A glutamate on a strand of SecB, the bacterial protein-export chaperone, marks this site: in the starting design, a cluster of binder arginines forms salt bridges with it. The binder is a 74-residue minibinder whose first helix carries those arginines and whose second runs across the target's strands to the neighbouring helices. All structures and binding effects described here are computed, and none has been measured.

Target sequence: MTDQTANGAEAVDTAATEQQFVIQKIYLKDVSFESPQTPDIFVSDEWSPEINVQVANNARPLGEGVYETALTITATASQKDETIYLAEVQYAGIFTIVGFDDASVQQVLGAYCPNIIQPYIRETISDLVMKGGFPQLVLQPINFDQLFAQHAQEQAEASVSRPQ

Starting design: GRRRRLERFRREAAEIRRLAEEAVEAGSAPMVELYLYQFLQNAKMLNHTDADSGYDYYAAAEEVAEEILIKLYQ

Co-folded model of the target and the binder:
């Protein structure tokens, strides 16, 4: 019996079982805007705020190779040690990540996924500030590859020196 | 506001404890360490955002992380 299945019949299995990355959803998860000095700030002639931007992300498994990555940005404008506005946005994505080892999944979740989400949340922060009646705020891009590499180095150093 | 962020923090702490228990049974410690790192970084952010609240998010997150790391590596 000449079995024809030896002739590359398994190509579908090879292609189907390797690596898979799919963006299932991207969504606004939480948003707030506060401007406690209005309306008086608008009739003041002084506008020289300090802008502070804080960024964090977190991932959580949803099962069967599906994850949520959420990115949180807080932008605070301050002047004379008083808060002029506080904008907070949490933006998230649901991703299927299959066929990767744990180290690769960590990098995808810690760097690749936040980079995908980043344009959405940066635009939303800018939009909130503009709608608040304040001058345009354009956030600088965030280097999640560098942030993730920093975490990986810290984890490697901790495992060498961690007592048991 | 502050109340919403505190509630979110507490919910995230409960979730990471749950994930840690699953990881002990499944041997998935590296993924939980990523989740813990991110939890600690979010707590630093909350301390900055709510600096005058009197609540130390990072200290609370460190206690959760110490508890979880003991469970993962005992």
């Amino acid at each position: 019996m000449t079995d024809q299945t030896a002739n590359g019949a398994e190509a579908v299995d090879t292609a189907a079982t390797e690596q898979q990355f799919v963006i299932q959803k991207i969504y606004l998860k939480d948003v707030s805007f506060e401007s406690p000095q209005t309306p008086d700030i608008f009739v003041s002639d002084e506008w020289s705020p300090e802008i502070n931007v804080q960024v964090a992300n977190n991932a959580r498994p949803l099962g069967e190779g599906v994850y949520e990555t959420a990115l949180t940005i807080t932008a605070t404008a301050s002047q004379k040690d008083e808060t002029i506005y506080l904008a907070e946005v949490q933006y998230a994505g649901i991703f299927t990540i299959v066929g990767f080892d744990d180290a690769s999944v960590q990098q995808v979740l810690g760097a690749y996924c936040p980079n995908i989400i980043q344009p959405y949340i940066r635009e939303t922060i800018s939009d909130l500030v503009m709608k608040g009646g304040f001058p345009q705020l354009v956030l600088q891009p965030i280097n999640f590859d560098q942030l993730f590499a920093q975490h990986a180095q810290e984890q490697a150093e901790a495992s060498v020196s961690r007592p048991q | 506001g502050r109340r919403r962020r505190l509630e979110r923090f507490r919910r995230e702490a409960a979730e990471i404890r749950r994930l840690a228990e699953e990881a002990v049974e499944a041997g998935s410690a590296p993924m939980v360490e990523l989740y813990l790192y991110q939890f600690l970084q979010n707590a630093k952010m909350l301390n900055h955002t709510d600096a005058d609240s009197g609540y130390d998010y990072y200290a609370a997150a460190e206690e959760v992380a110490e508890e979880i790391l003991i469970k993962l590596y005992q």

Each candidate is compared with the parent, meaning the best design up to that point.

## Candidate 1: Y35K

With Y35K, predicted binding is much weaker, and the edit is dropped. Tyr35, on the binder's second helix, rests against target Ala59 and Pro61. Lysine instead hydrogen-bonds to target Asn58 and the Ala59 backbone, while binder Met31 loses its packing on a target helix. The new polar contacts seem a poor exchange for the packing lost.

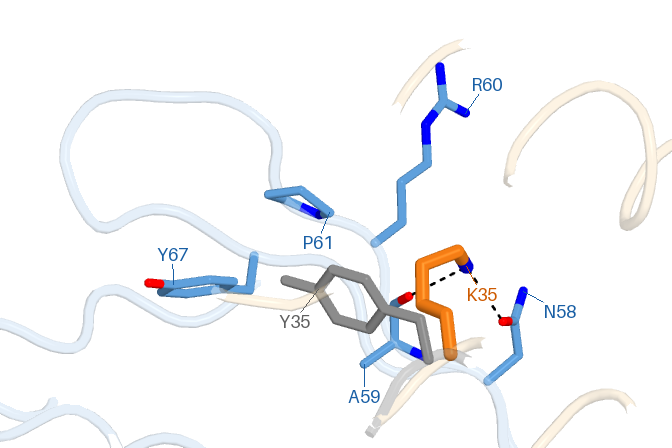
Y35K beside target Asn58, Ala59 and Pro61, with the old side chain gray, the new one orange and target residues blue. Dashes in these pictures mark polar contacts in a single prediction; some don't hold up in repeat predictions, and the text doesn't count them.

## Candidate 2: Y37L

Y37L comes out behind in the prediction, so tyrosine stays. On the binder's second helix, Tyr37 lies against target His151. Leucine keeps that contact and adds target Gln155, but farther along, binder Met45 leaves target Ile73 and Thr74, and binder Thr49 leaves target Leu86. The aromatic ring may help seat the whole helix.

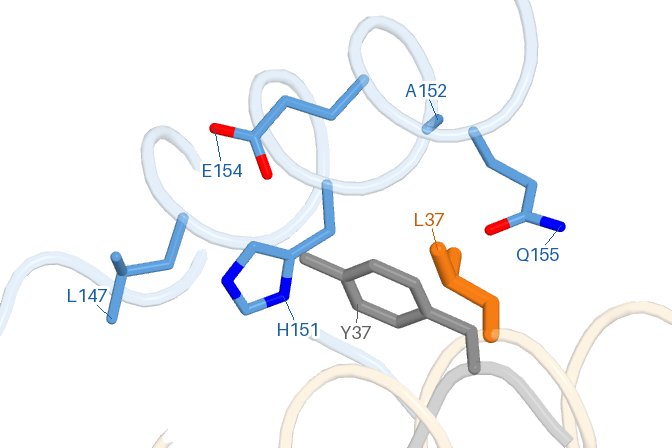
Y37L with target Leu147, His151 and Gln155.

## Candidate 3: Q38L

The Q38L candidate is expected to be a much weaker binder and is set aside. Binder Gln38, midway along the second helix, packs against target Asn57 and Asn58 and hydrogen-bonds to the Ala59 backbone. Leucine keeps the packing but cannot make that bond, which probably leaves a backbone group without a partner. Binder Met45 and Thr49 also lose contacts.

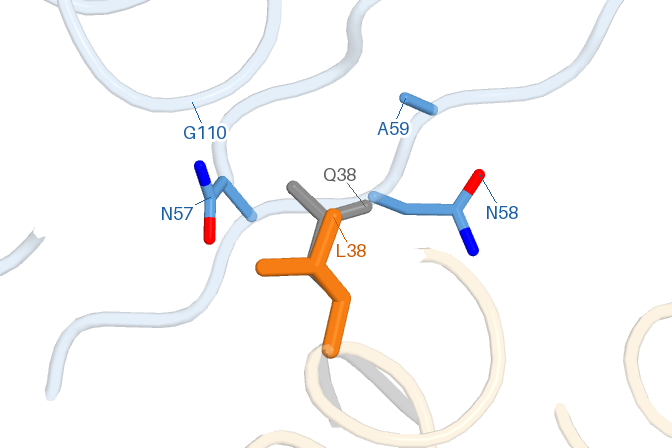
Q38L against target Asn57, Asn58 and Ala59.

## Candidate 4: E33D

E33D comes out ahead in the prediction and becomes the parent. Binder Glu33, early in the second helix, hydrogen-bonds to target Gln155. Aspartate keeps that bond, adds others to target Gln106 and His151, and packs against the histidine. Nearby, binder Ser28 and Pro30 gain contact with target Asp102, although binder Met31 loses it. The same charge on a shorter side chain appears to fit better between these target helices.

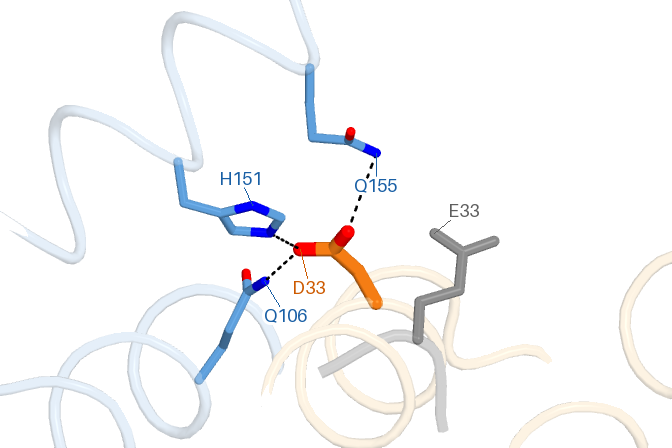
E33D among target Gln106, His151 and Gln155.

## Candidate 5: H48S

H48S falls far behind in the prediction and is not kept. Binder His48, near the end of the second helix, both hydrogen-bonds to target Gln54 and packs against it. Serine retains only the bond, suggesting that the ring's surface matters. Binder Ser28 and Pro30 also lose contacts at the opposite end of the helix.

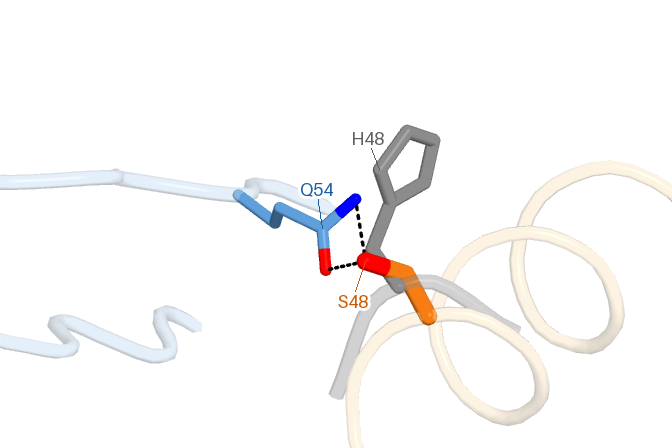
H48S next to target Gln54.

## Candidate 6: P30E, Q38R, M45V

Together, P30E, Q38R and M45V make predicted binding much weaker, and the parent stands. In the parent, Pro30 sits against target Asp102, Ala103 and Gln106, binder Gln38 bonds to target Asn57 and Ala59, and binder Met45 covers the strand surface around target Ala56. The candidate cannot be placed reliably on SecB, so its contacts are unknown and no single edit can be blamed.

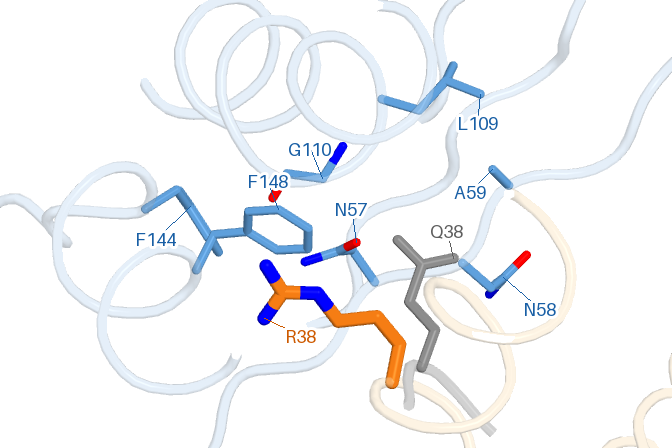
Q38R, with the candidate laid onto the parent's pose, near target Asn57, Asn58 and Ala59.

## Candidate 7: L40R

L40R comes out far behind this parent in the prediction and is dropped. Neither leucine nor arginine at this second-helix position holds a lasting contact with SecB. Elsewhere, binder Ser28 loses its bond to target Asp102 and binder Pro30 loses packing, while binder Arg4, Met31 and Tyr35 gain contacts. These scattered changes do not clearly explain so large a loss.

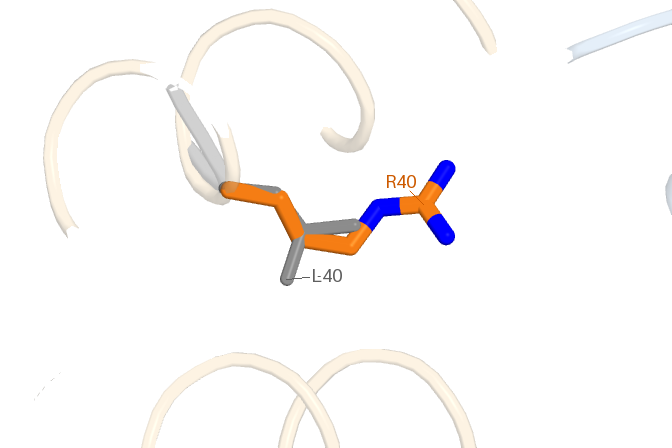
L40R, with no target residue close enough to be drawn.

## Candidate 8: P30K, Q41K, M45N

The combination of P30K, Q41K and M45N is expected to bind much more weakly, and none is kept. Binder Lys30 preserves the proline's contacts, and position 41 only grazes the target before and after. Binder Asn45 hydrogen-bonds to the target's Val55 backbone but gives up methionine's packing on Gln54, Val55, Ala56 and Thr72. That lost nonpolar cover is a plausible cause, though it is not isolated here.

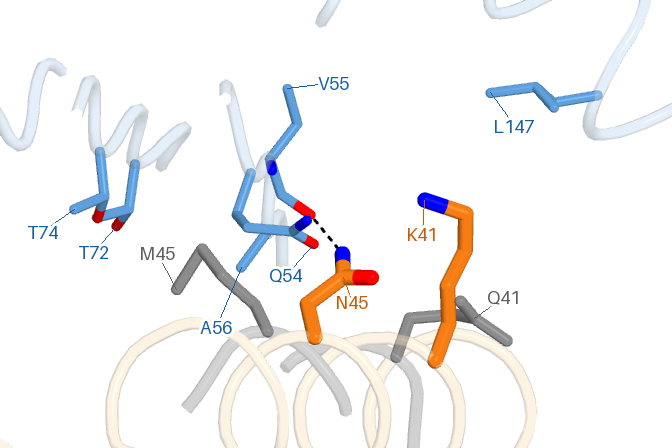
M45N and Q41K near target Gln54, Val55, Ala56 and Thr72.

## Candidate 9: F9Y, T49V, A59G

Predicted binding is stronger with F9Y, T49V and A59G, and all three carry forward. On the binder's first helix, Phe9 has no stable target contact, whereas Tyr9 packs against target Thr72 and Glu88, the arginine-bound glutamate, and hydrogen-bonds to the latter. Binder Val49 gives up threonine's contacts with target Thr74 and Leu86, and binder position 59, on the third helix, stays out of the interface. Binder Glu12 gains bonds to target Asn58 and Gln90. The tyrosine hydroxyl may contribute, but the credit belongs to the set.

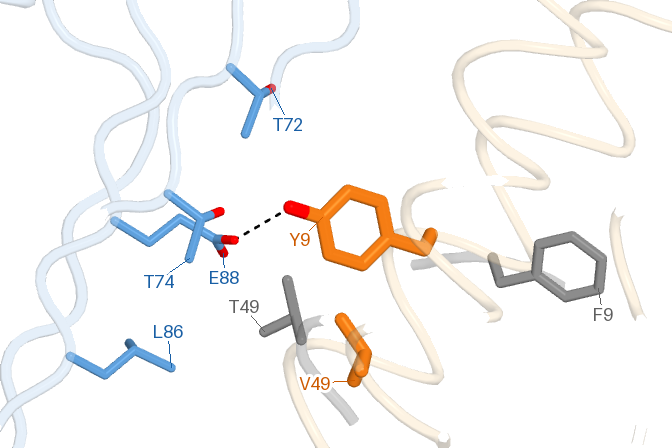
F9Y and T49V with target Thr72, Thr74, Leu86 and Glu88.

## Candidate 10: L19I, Y35I, E66Q

With L19I, Y35I and E66Q, the candidate lands far behind in the prediction and is discarded. Binder Ile19 adds target Arg60 to leucine's contact with Pro61, but binder Ile35 only skims target Ala59, where tyrosine packs. Binder Gln66 loses the glutamate's salt bridge to target Arg162. The whole pose shifts, and binder Arg5 and Tyr9 lose packing, so the effects are hard to separate.

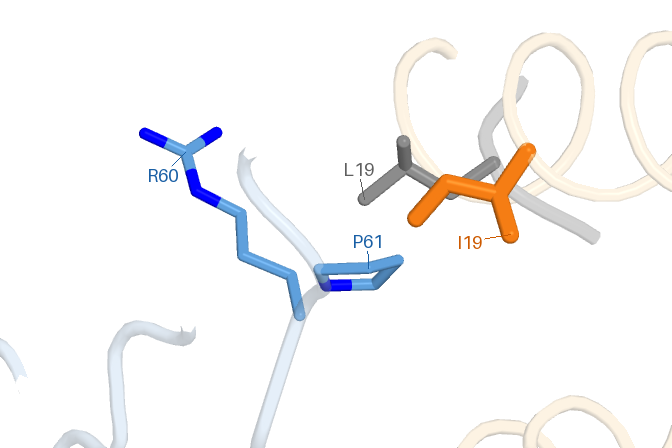
L19I beside target Arg60 and Pro61, with the parent laid onto the candidate's pose.

## Candidate 11: R5H, E12W, Q41L

R5H, E12W and Q41L give much weaker predicted binding, leaving the parent unchanged. Binder His5 loses arginine's packing and its salt bridge to target Glu88. Binder Trp12 loses glutamate's bonds to target Asn58 and Gln90. Binder Leu41 trades glutamine's bonds to target Asn57 for packing on Val55 and Leu147. Each edit removes a polar pairing, and the added hydrophobic surface apparently does not compensate.

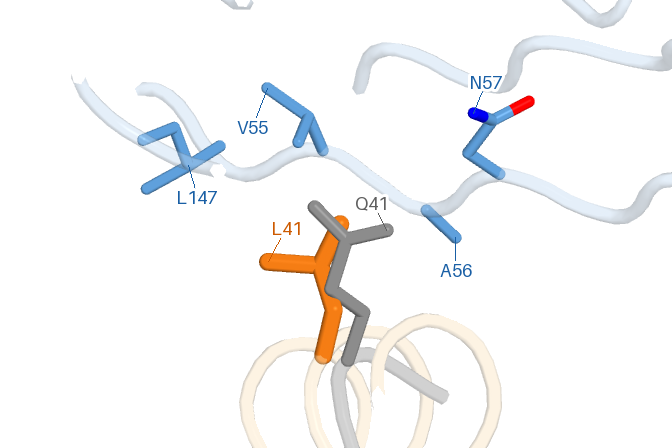
Q41L among target Val55, Ala56, Asn57 and Leu147.

## Candidate 12: L40R

L40R, now made in a parent carrying F9Y, T49V and A59G, comes out ahead in the prediction and is adopted. Binder Leu40 brushes target His151 and Gln155, and arginine brushes only Gln155. Binder Glu12, Tyr35 and Gln38 each lose some contact, so the interface does not explain the gain. The contrast with candidate 7 suggests that this edit depends on the surrounding sequence.

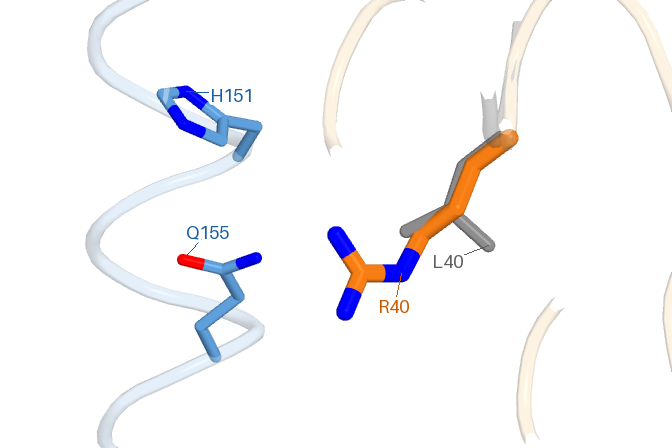
L40R near target His151 and Gln155.

## Candidate 13: E12Y

The E12Y candidate is expected to be a weaker binder, so glutamate stays. On the binder's first helix, Glu12 hydrogen-bonds to target Gln90, while tyrosine packs against target Asn58 instead. Binder Arg5 also loses its packing, and binder Tyr9 its bond to target Glu88. A bulky ring here may unsettle the helix, which would also fit the earlier candidate containing E12W.

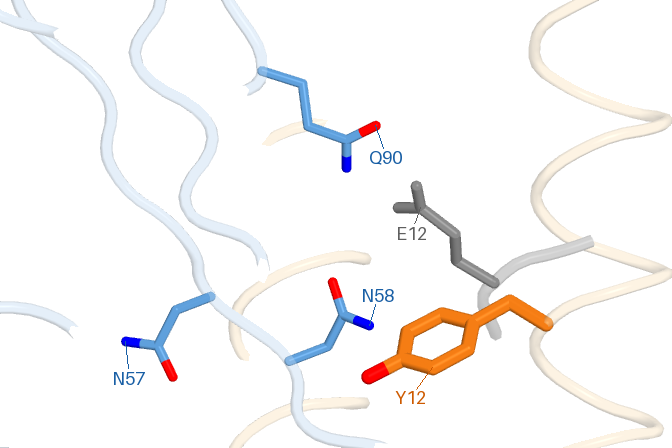
E12Y with target Asn57, Asn58 and Gln90.

## Candidate 14: R5H

On its own, R5H weakens predicted binding and is not retained. Binder Arg5 lies against target Leu86 and Glu88 and forms a salt bridge with the glutamate. Histidine still packs there and hydrogen-bonds to target Ser32 and Glu88, but loses Leu86 and the bridge. A shorter, mostly neutral side chain seems less suited to this acidic patch.

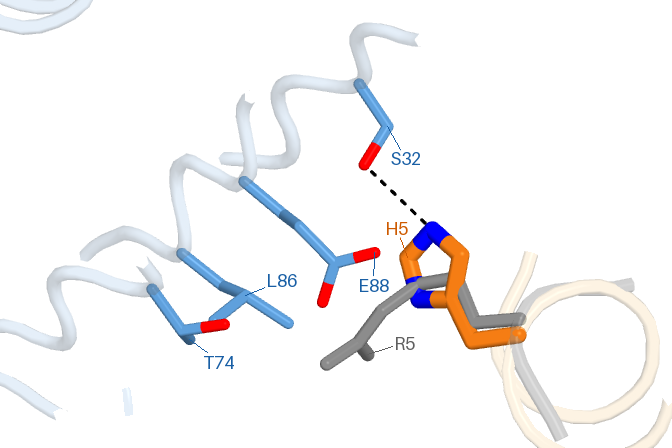
R5H beside target Ser32, Leu86 and Glu88.

## Candidate 15: R2Q

R2Q leaves predicted binding about the same, and the parent keeps its arginine. At the start of the binder's first helix, either side chain makes only glancing contact with target Glu34. With no steady salt bridge to lose, the charge appears to matter little.

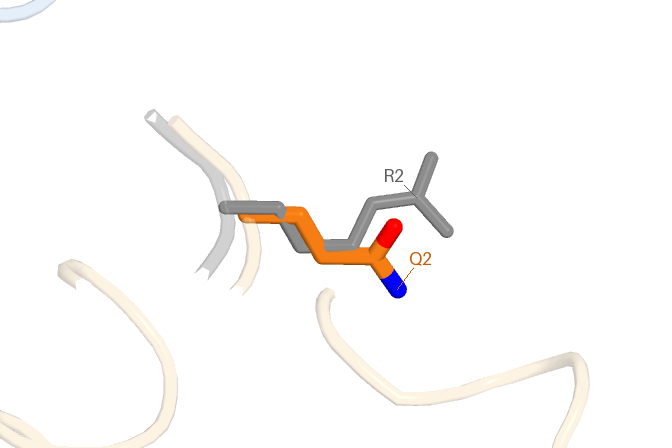
R2Q, with no target residue near enough to be shown.

## Candidate 16: E66A

E66A comes out roughly level in the prediction and is not carried forward. In this parent, Glu66 on the binder's third helix has no persistent target contact, and alanine only grazes target Arg162. Binder Asp33 loses its bond to target His151 without evident cost.

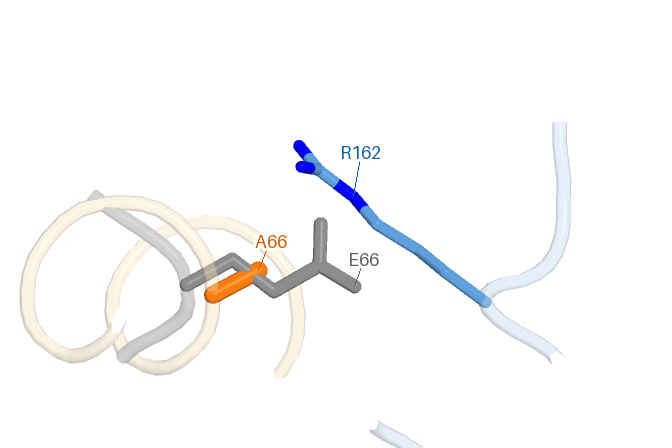
E66A near target Arg162.

## Candidate 17: G1M, R8Q, Y37H

Predicted binding is much weaker with G1M, R8Q and Y37H, and the parent is retained. Binder position 1 has little contact either way, and binder His37 keeps tyrosine's packing against target Phe148 and His151. Binder Gln8, however, loses arginine's salt bridges to target Asp30 and Glu88. That is the likeliest cause, although R8Q is not tested alone and binder Gln38 also loses its bond to target Asn57.

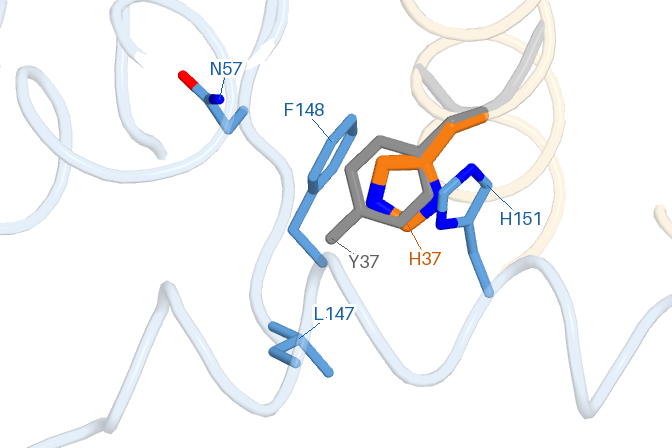
Y37H with target Leu147, Phe148 and His151.

## The resulting design

The best design is candidate 12, which carries F9Y, E33D, L40R, T49V and A59G. It comes out far ahead of the starting design in the prediction, and its interface is modelled with confidence.

Final sequence: GRRRRLERYRREAAEIRRLAEEAVEAGSAPMVDLYLYQFRQNAKMLNHVDADSGYDYYGAAEEVAEEILIKLYQ

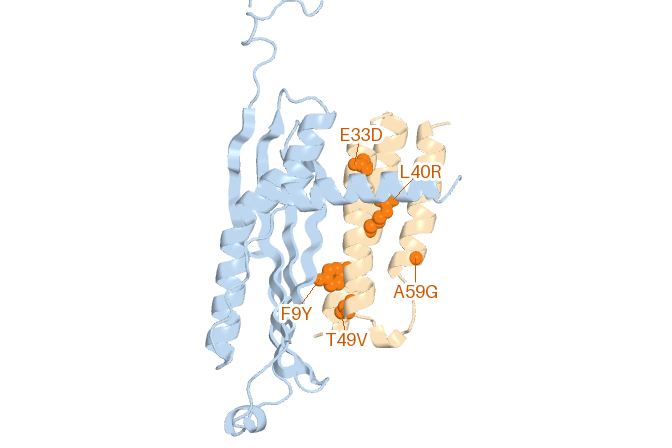
The final complex, with SecB pale blue, the binder pale orange and side chains that differ from the start as orange spheres.

## What SecB wants from a binder

On the binder's first helix, the predictions favor long, positive side chains facing target Asp30 and Glu88. Binder Arg4, Arg5 and Arg8 fill this role, with the most direct evidence for Arg5. Beside them, binder Tyr9 offers a ring and a hydroxyl to target Glu88, and binder Glu12 accepts a hydrogen bond from target Gln90. Farther on, binder Glu15 pairs with target Arg60, and binder Leu19 covers target Pro61.

On the second helix, they favor a short acid at position 33, between target Gln106 and His151, and tyrosines at binder positions 35 and 37. Binder Gln38 and Gln41 supply amides that bond to the backbone of the target strand. Binder Pro30, Met31 and Leu34 pack against the target's helices, while binder Met45 and His48 provide bulk around target Gln54. The preferences at binder positions 9, 41 and 45 rest on combined edits and are less certain.

The predictions disfavor removing the charges that face target Glu88, replacing hydrogen-bonding side chains at binder positions 12 and 38 with aromatic or nonpolar ones, and shrinking binder His48 to serine. Binder positions 2 and 66 tolerate the single edits tried. Arginine at binder position 40 is favored only in the later parent, so it needs a fresh check whenever the surrounding sequence changes.